# Mutating a minibinder against a methyltransferase PUA domain

The target is the PUA domain of ribosomal RNA large subunit methyltransferase I from Vibrio cholerae serotype O1.

Target sequence: TPAIYLVKGRDKSLRRKHPWVFSRGISKVEGTPKLGETVDVYSFEGKWLAKAAYSPHSQITARVWSFEQEPIDRDFF

Starting binder sequence: QSYREREKSDLLRMLRDFGRDAKTDPHARENFVVLVKYGREKFGLSSELAKESSANPSEANYKKIKAELQQ

Predicted starting complex, target first:
């Protein structure tokens, strides 16, 4: 899954559950995600924050559709 | 329809938070302007309020935008 990394200190918005990631808040793009492709969103430090739909030619470059990483498997028991 | 209302709600919540932060955070000011443009393009925000709000990102202008878009 391709990934985007936020500029240091720009993860505040996602911690407040703001679902949109702005182009000026992105420091790095891993892979070559296309319009509409799912990306993982990481803080500058590499902490996973969200899954989002990518839009490479928009100032709103990613729109979060999940703030939850895959949950711990219920079938553990 | 519910996706459009969710998007409007998300837009308004972000405008509120960025408007409150705009005095001290240049990133909040920048993001507010991007969101005003989006509100004009997708939700029919009037050109006069969009111009005013882009010139002065603020909680006061967020409140005007909210009032217009919730009519």
């Amino acid at each position: 899954t391709p990934a985007i990394y936020l500029v240091k200190g720009r993860d505040k918005s996602l911690r407040r559950k703001h679902p949109w990631v702005f182009s000026r808040g992105i420091s790095k793009v891993e892979g070559t995600p296309k319009l509409g492709e799912t990306v993982d969103v990481y803080s500058f430090e590499g902490k996973w924050l969200a899954k989002a739909a990518y839009s490479p030619h928009s100032q709103i470059t990613a729109r979060v559709w999940s703030f939850e990483q895959e949950p711990i498997d219920r079938d553990f028991f | 329809q519910s996706y459009r209302e969710r998007e409007k709600s998300d837009l308004l919540r972000m405008l509120r938070d960025f408007g409150r932060d705009a005095k001290t955070d240049p990133h909040a000011r920048e993001n507010f302007v991007v969101l005003v443009k989006y509100g004009r393009e997708k939700f029919g925000l009037s050109s006069e309020l969009a111009k005013e709000s882009s010139a002065n990102p603020s909680e006061a202008n967020y409140k005007k935008i909210k009032a217009e878009l919730q009519q």

All structures and effects on binding here are a model's predictions, presumably reasonable but not measured.

## Around the target's W20 and F22

Design 1. True or false: mutating the starting binder, our first reference, with F18L and D21E would cost it some binding.

Result: False; predicted binding is about the same, and the reference stays. On binder helix 1, F18 rests against target H18 and F22, whereas leucine makes no lasting contact. E21 keeps the aspartate's salt bridge to target R16 and also reaches target K12. The added bridge may offset the lost packing, or neither may matter much.

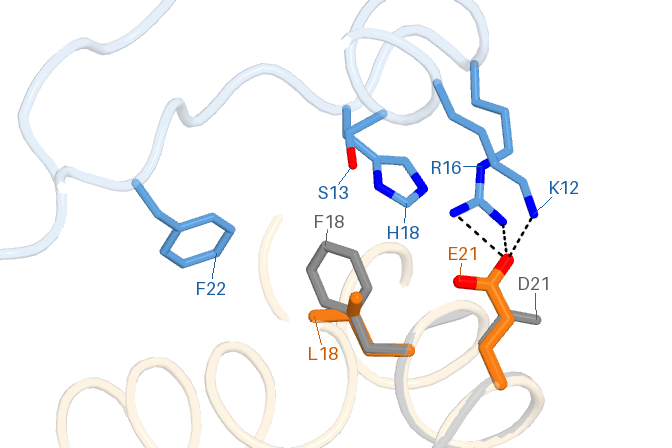
D21E and F18L near target K12, R16, H18 and F22, with old side chains gray, new ones orange and target residues blue. Each close-up shows one of several predicted models, with close polar atoms joined by dashes; the text counts only contacts that most of the models share.

Design 2. H27W with L35K: keep or toss, binding-wise?

Result: Toss; predicted binding is far worse. On binder helix 2, H27 hydrogen-bonds to target R10, and L35 lies against target W20 and F22. The mutant cannot be placed reliably, so its contacts are unknown. Burying a charged lysine in that hydrophobic patch is a plausible cause, though the bulky tryptophan may contribute.

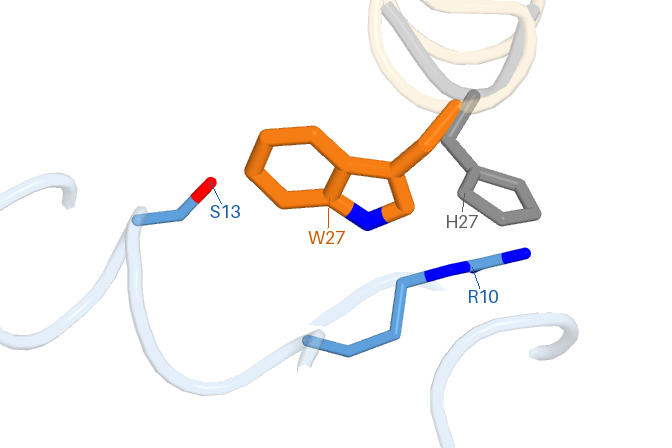
H27W laid onto the reference pose, beside target R10 and S13.

Design 3. Do F18S and Y38L affect how the binder binds the target?

Result: They don't appear to in the prediction, so neither is kept. Serine gives up the packing of binder F18. L38 preserves the tyrosine's contacts with target W20 and I60 and adds target F22. Elsewhere, binder D25, H27 and N31 gain contacts with target K12, G9 and R10, respectively. F18 again looks replaceable, although these gains could mask a cost.

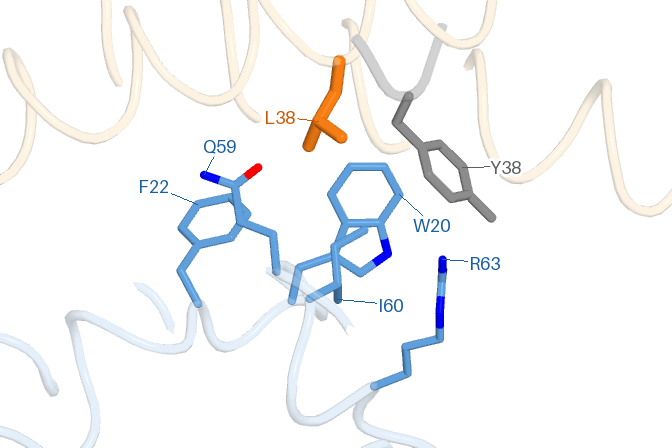
Y38L among target W20, F22, Q59, I60 and R63.

Design 4. Do R13A, E30S and V34I reduce the binder's affinity?

Result: Yes, predicted affinity falls. In the reference, R13 hydrogen-bonds to the backbone of target K17, E30 pairs with target R24, and V34 touches target F22 and Q59. The mutant has no trustworthy bound structure. Alanine cannot supply that hydrogen bond, nor serine that salt bridge, so lost polar contacts are a reasonable suspect.

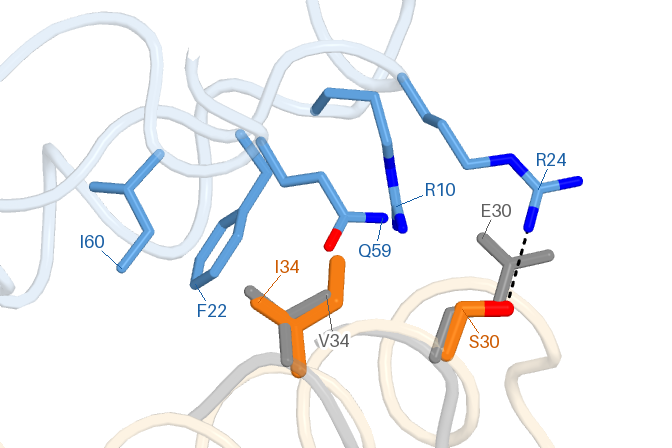
V34I and E30S with target R10, F22, R24, Q59 and I60.

Design 5. What happens to binding if we go with N31W and V34I?

Result: It is predicted to get much weaker. Binder N31 and V34 both sit against target F22, and with both enlarged the model finds no convincing fit. Crowding is a likely explanation. V34I also appears in design 4, but never alone, so its share is unknown.

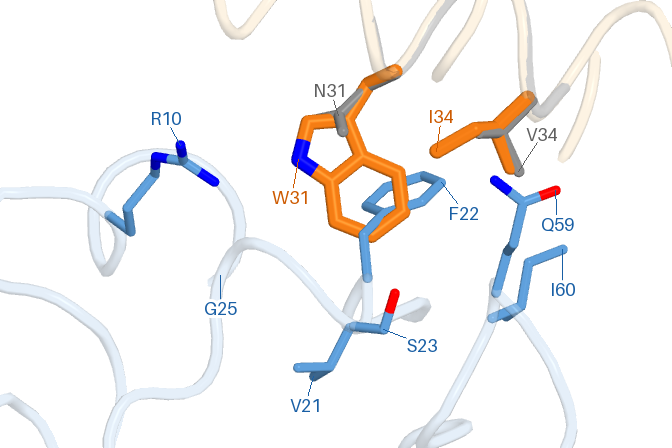
V34I and N31W superimposed on the reference pose, near target R10, F22, Q59 and I60.

Design 6. Would H27P, Y38H and R40K be a gain or a loss for binding?

Result: A large predicted gain, and this becomes the reference. P27 still leans on target R10 but loses the histidine's hydrogen bond. H38 touches target W20 and I60, as tyrosine does, and binder position 40 has no stable contact with either side chain. These contacts do not explain the gain. Proline might stiffen the beginning of helix 2, or the smaller ring at 38 might fit better, but no mutation is isolated.

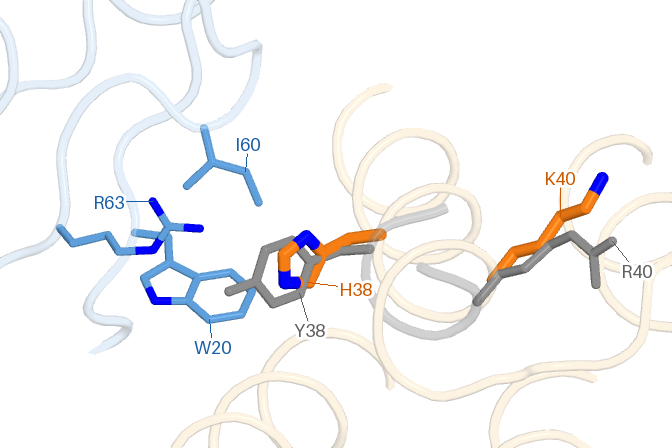
Y38H and R40K with target W20, I60 and R63.

## The rim and the target's K17 to W20 stretch

Design 7. True or false: Y3P and R20E would cost the binder some binding.

Result: False; it gains predicted binding, and both mutations join the reference. Neither helix 1 position holds a target contact before or after, so the effect is probably indirect. Swapping arginine for glutamate makes the binder more negative, which may suit a site rich in arginine and lysine. Proline could also alter how the helix starts.

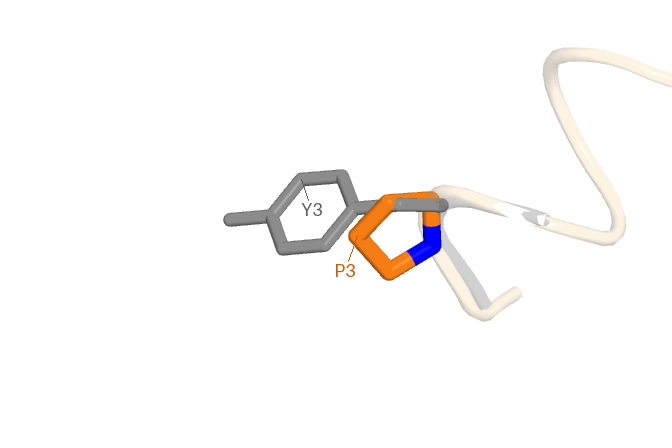
Y3P, with no target residue near enough to draw.

Design 8. D10N, L11H and R13L: keep or toss?

Result: Toss; modelled binding worsens greatly. The reference sets D10 against target P19, L11 against target W20, and R13 at the backbone of target K17. The mutant's placement is uncertain. Polar histidine may cover the tryptophan ring less well than leucine does, although the other mutations also remove a negative charge and a hydrogen-bonding arginine.

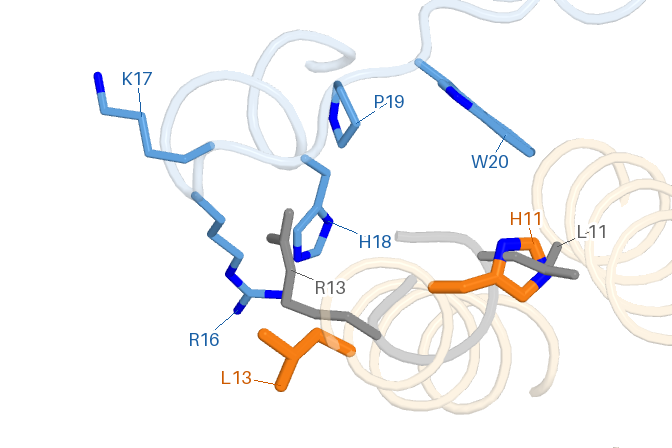
R13L and L11H along target R16, K17, H18, P19 and W20.

Design 9. Do the reversions E20R and P27H affect binding?

Result: They seem to: predicted binding weakens, so E20 and P27 stay. H27 regains its hydrogen bond to target R10, while binder position 20 remains without a lasting contact. A restored hydrogen bond thus need not mean a better design. Proline's rigidity, glutamate's charge or both may be worth more.

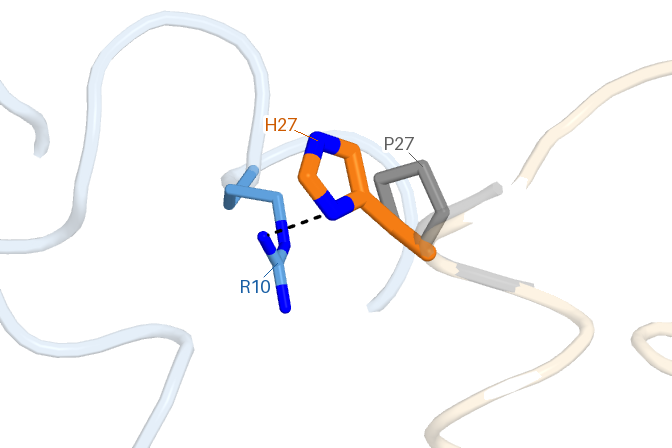
P27H next to target R10.

Design 10. Do L11E, R13K and N31F reduce affinity for the target?

Result: Yes, computed affinity drops sharply, and no dependable complex emerges. L11E puts a charge where leucine covers target W20, R13K shortens the side chain reaching target K17, and N31F adds bulk against target F22. Together with designs 5 and 8, this suggests keeping binder position 11 hydrophobic and position 31 small, though neither is tested alone.

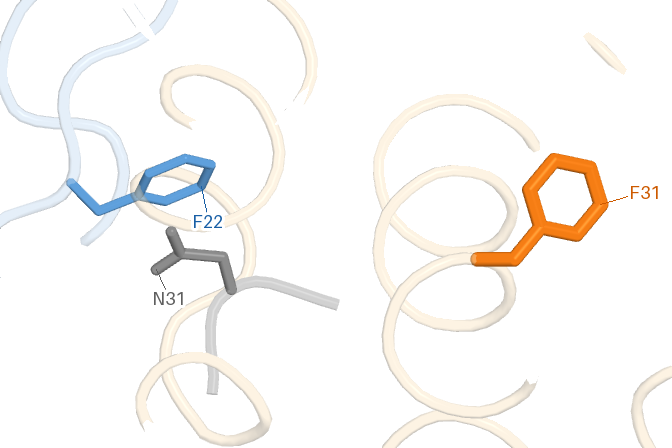
N31F overlaid on the reference pose, beside target F22.

## Around the target's R63 and H18

Design 11. What happens to binding with K8L, P27Y and H38E?

Result: It gets far weaker in the model. Binder position 8 has no persistent contact either way. Y27 extends proline's contact with target R10 to target R24 and G25. E38 still touches target W20 and I60 and adds a salt bridge to target R63. However, binder E30 loses the bridge it has by now formed with target R10, and binder K42 ends up near the like-charged target R63. These costs, or a carboxylate beside hydrophobic groups, may outweigh the additions.

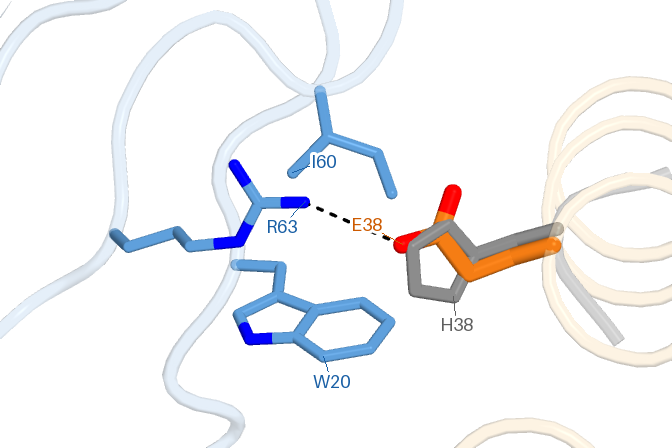
H38E beside target W20, I60 and R63.

Design 12. Would E7I, R13Y and M14Y be a gain or a loss?

Result: A large predicted loss. I7 still touches target W20 but forfeits glutamate's salt bridge to target R63. Y13 trades the hydrogen bond to target K17 for packing against target S13 and H18. Where M14 nestles among target H18, P19 and W20, Y14 contacts target S13, H18, W20 and F22 and forms backbone hydrogen bonds. Meanwhile, binder D17 and F18 both lose hold of target H18. The tyrosines may be displacing better interactions than they supply.

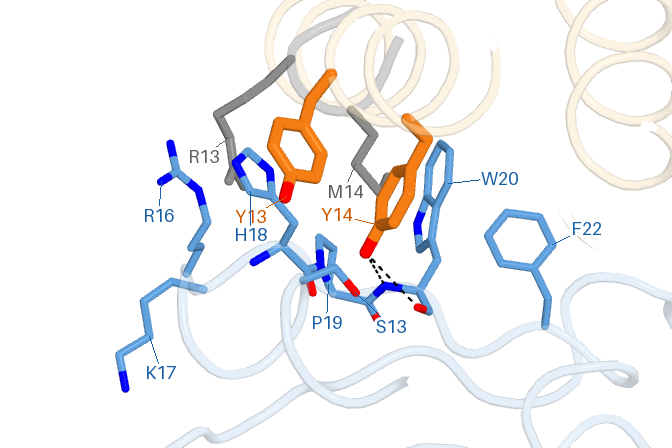
M14Y and R13Y with target S13, K17, H18, P19, W20 and F22.

Design 13. True or false: M14P, F18S and N31M would cost some binding.

Result: True, much of the predicted binding is lost. In the reference, M14 covers target H18, P19 and W20, and both F18 and N31 touch target F22. The new contacts cannot be assigned with confidence. Since F18S is tolerated in design 3, suspicion falls on a proline disrupting the middle of helix 1, or on the longer side chain at 31.

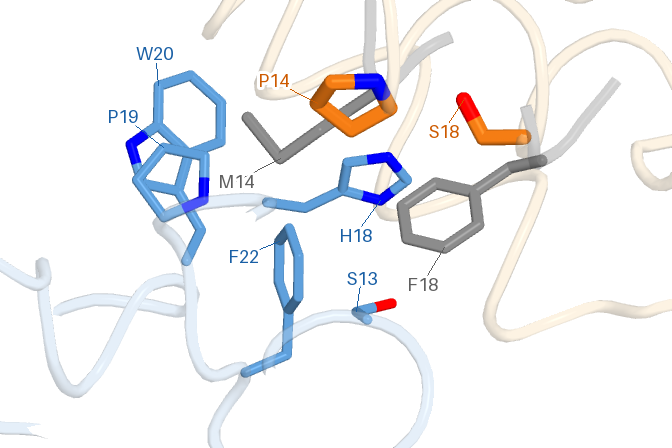
M14P and F18S near target H18, P19, W20 and F22.

## The target's P19 and the charged edges

Design 14. D10E with R13L: keep or toss, binding-wise?

Result: Toss; binding is expected to worsen. E10 retains the aspartate's contact with target P19 and adds packing and a hydrogen bond with target W20. L13 touches target H18 but cannot bond to the backbone of target K17. Every design replacing binder R13 fares worse, hinting that arginine's reach and hydrogen bonding matter, but other mutations always accompany the change.

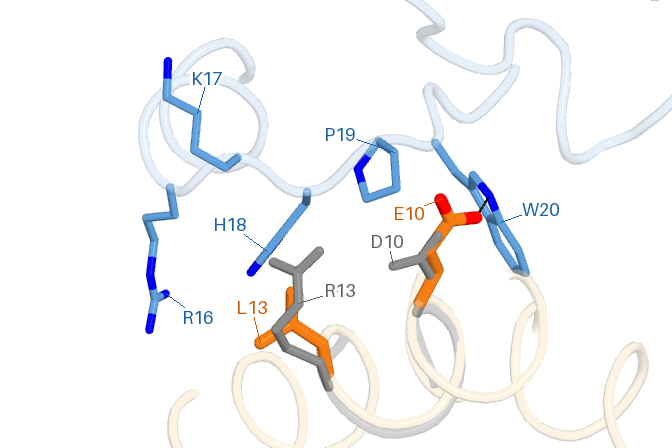
R13L and D10E beside target K17, H18, P19 and W20.

Design 15. Do K8L and D10T affect how the binder binds?

Result: They seem to: predicted binding improves, making this the reference. Where D10 touches only target P19, T10 also meets target W20, and binder M14 exchanges its contact with target P19 for one with target F22. Small, uncharged threonine may suit these rings better than aspartate. L8, like the lysine, makes no regular target contact, but it could stabilize the helix, so the credit cannot be divided.

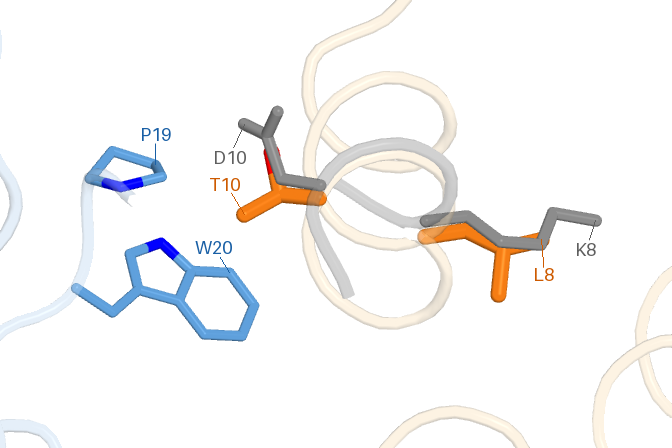
D10T and K8L with target P19 and W20.

Design 16. Do D17Q and E30A reduce the binder's affinity?

Result: Yes, predicted affinity falls steeply. Binder D17 forms a salt bridge with target R16 and a hydrogen bond with target H18; glutamine keeps only packing against that histidine. Binder E30 bridges target R10 and R24, whereas alanine just grazes the latter. Binder F18 also loses contact with target H18. Removing both acids probably deprives these arginines of useful partners, consistent with design 4.

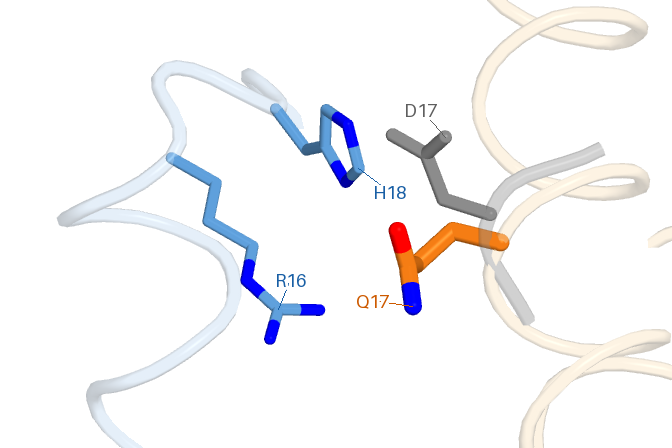
D17Q next to target R16 and H18.

## The whole interface

The best overall is design 15, predicted to bind far better than the start. It carries Y3P, K8L, D10T, R20E, H27P, Y38H and R40K.

Final sequence: QSPRERELSTLLRMLRDFGEDAKTDPPARENFVVLVKHGKEKFGLSSELAKESSANPSEANYKKIKAELQQ

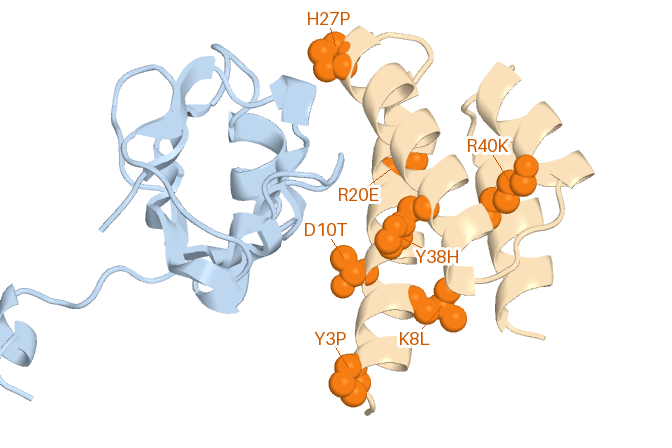
The final complex, with the target pale blue, the binder pale orange and side chains that differ from the start as orange spheres.

The predictions favor a binder that covers target W20 and F22 snugly, using hydrophobic L11, M14, V34 and L35, compact N31 and small, neutral T10. Binder position 38 appears to suit an uncharged side chain, histidine in the best design, while F18 looks more negotiable.

Around this core, they favor acids facing arginines: binder E7 with target R63, binder D17 and D21 with target R16, and binder E30 with target R10 and R24. They also favor binder R13 reaching the backbone of target K17, and binder E20 together with P27, whose benefit the contacts leave unexplained.

Because the mutations come in groups, each preference is an inference. On that footing, the predictions argue against polar or charged residues at binder positions 11 and 35, bulky rings at 14 and 31, proline in the middle of helix 1, and adding new contacts at the expense of established salt bridges.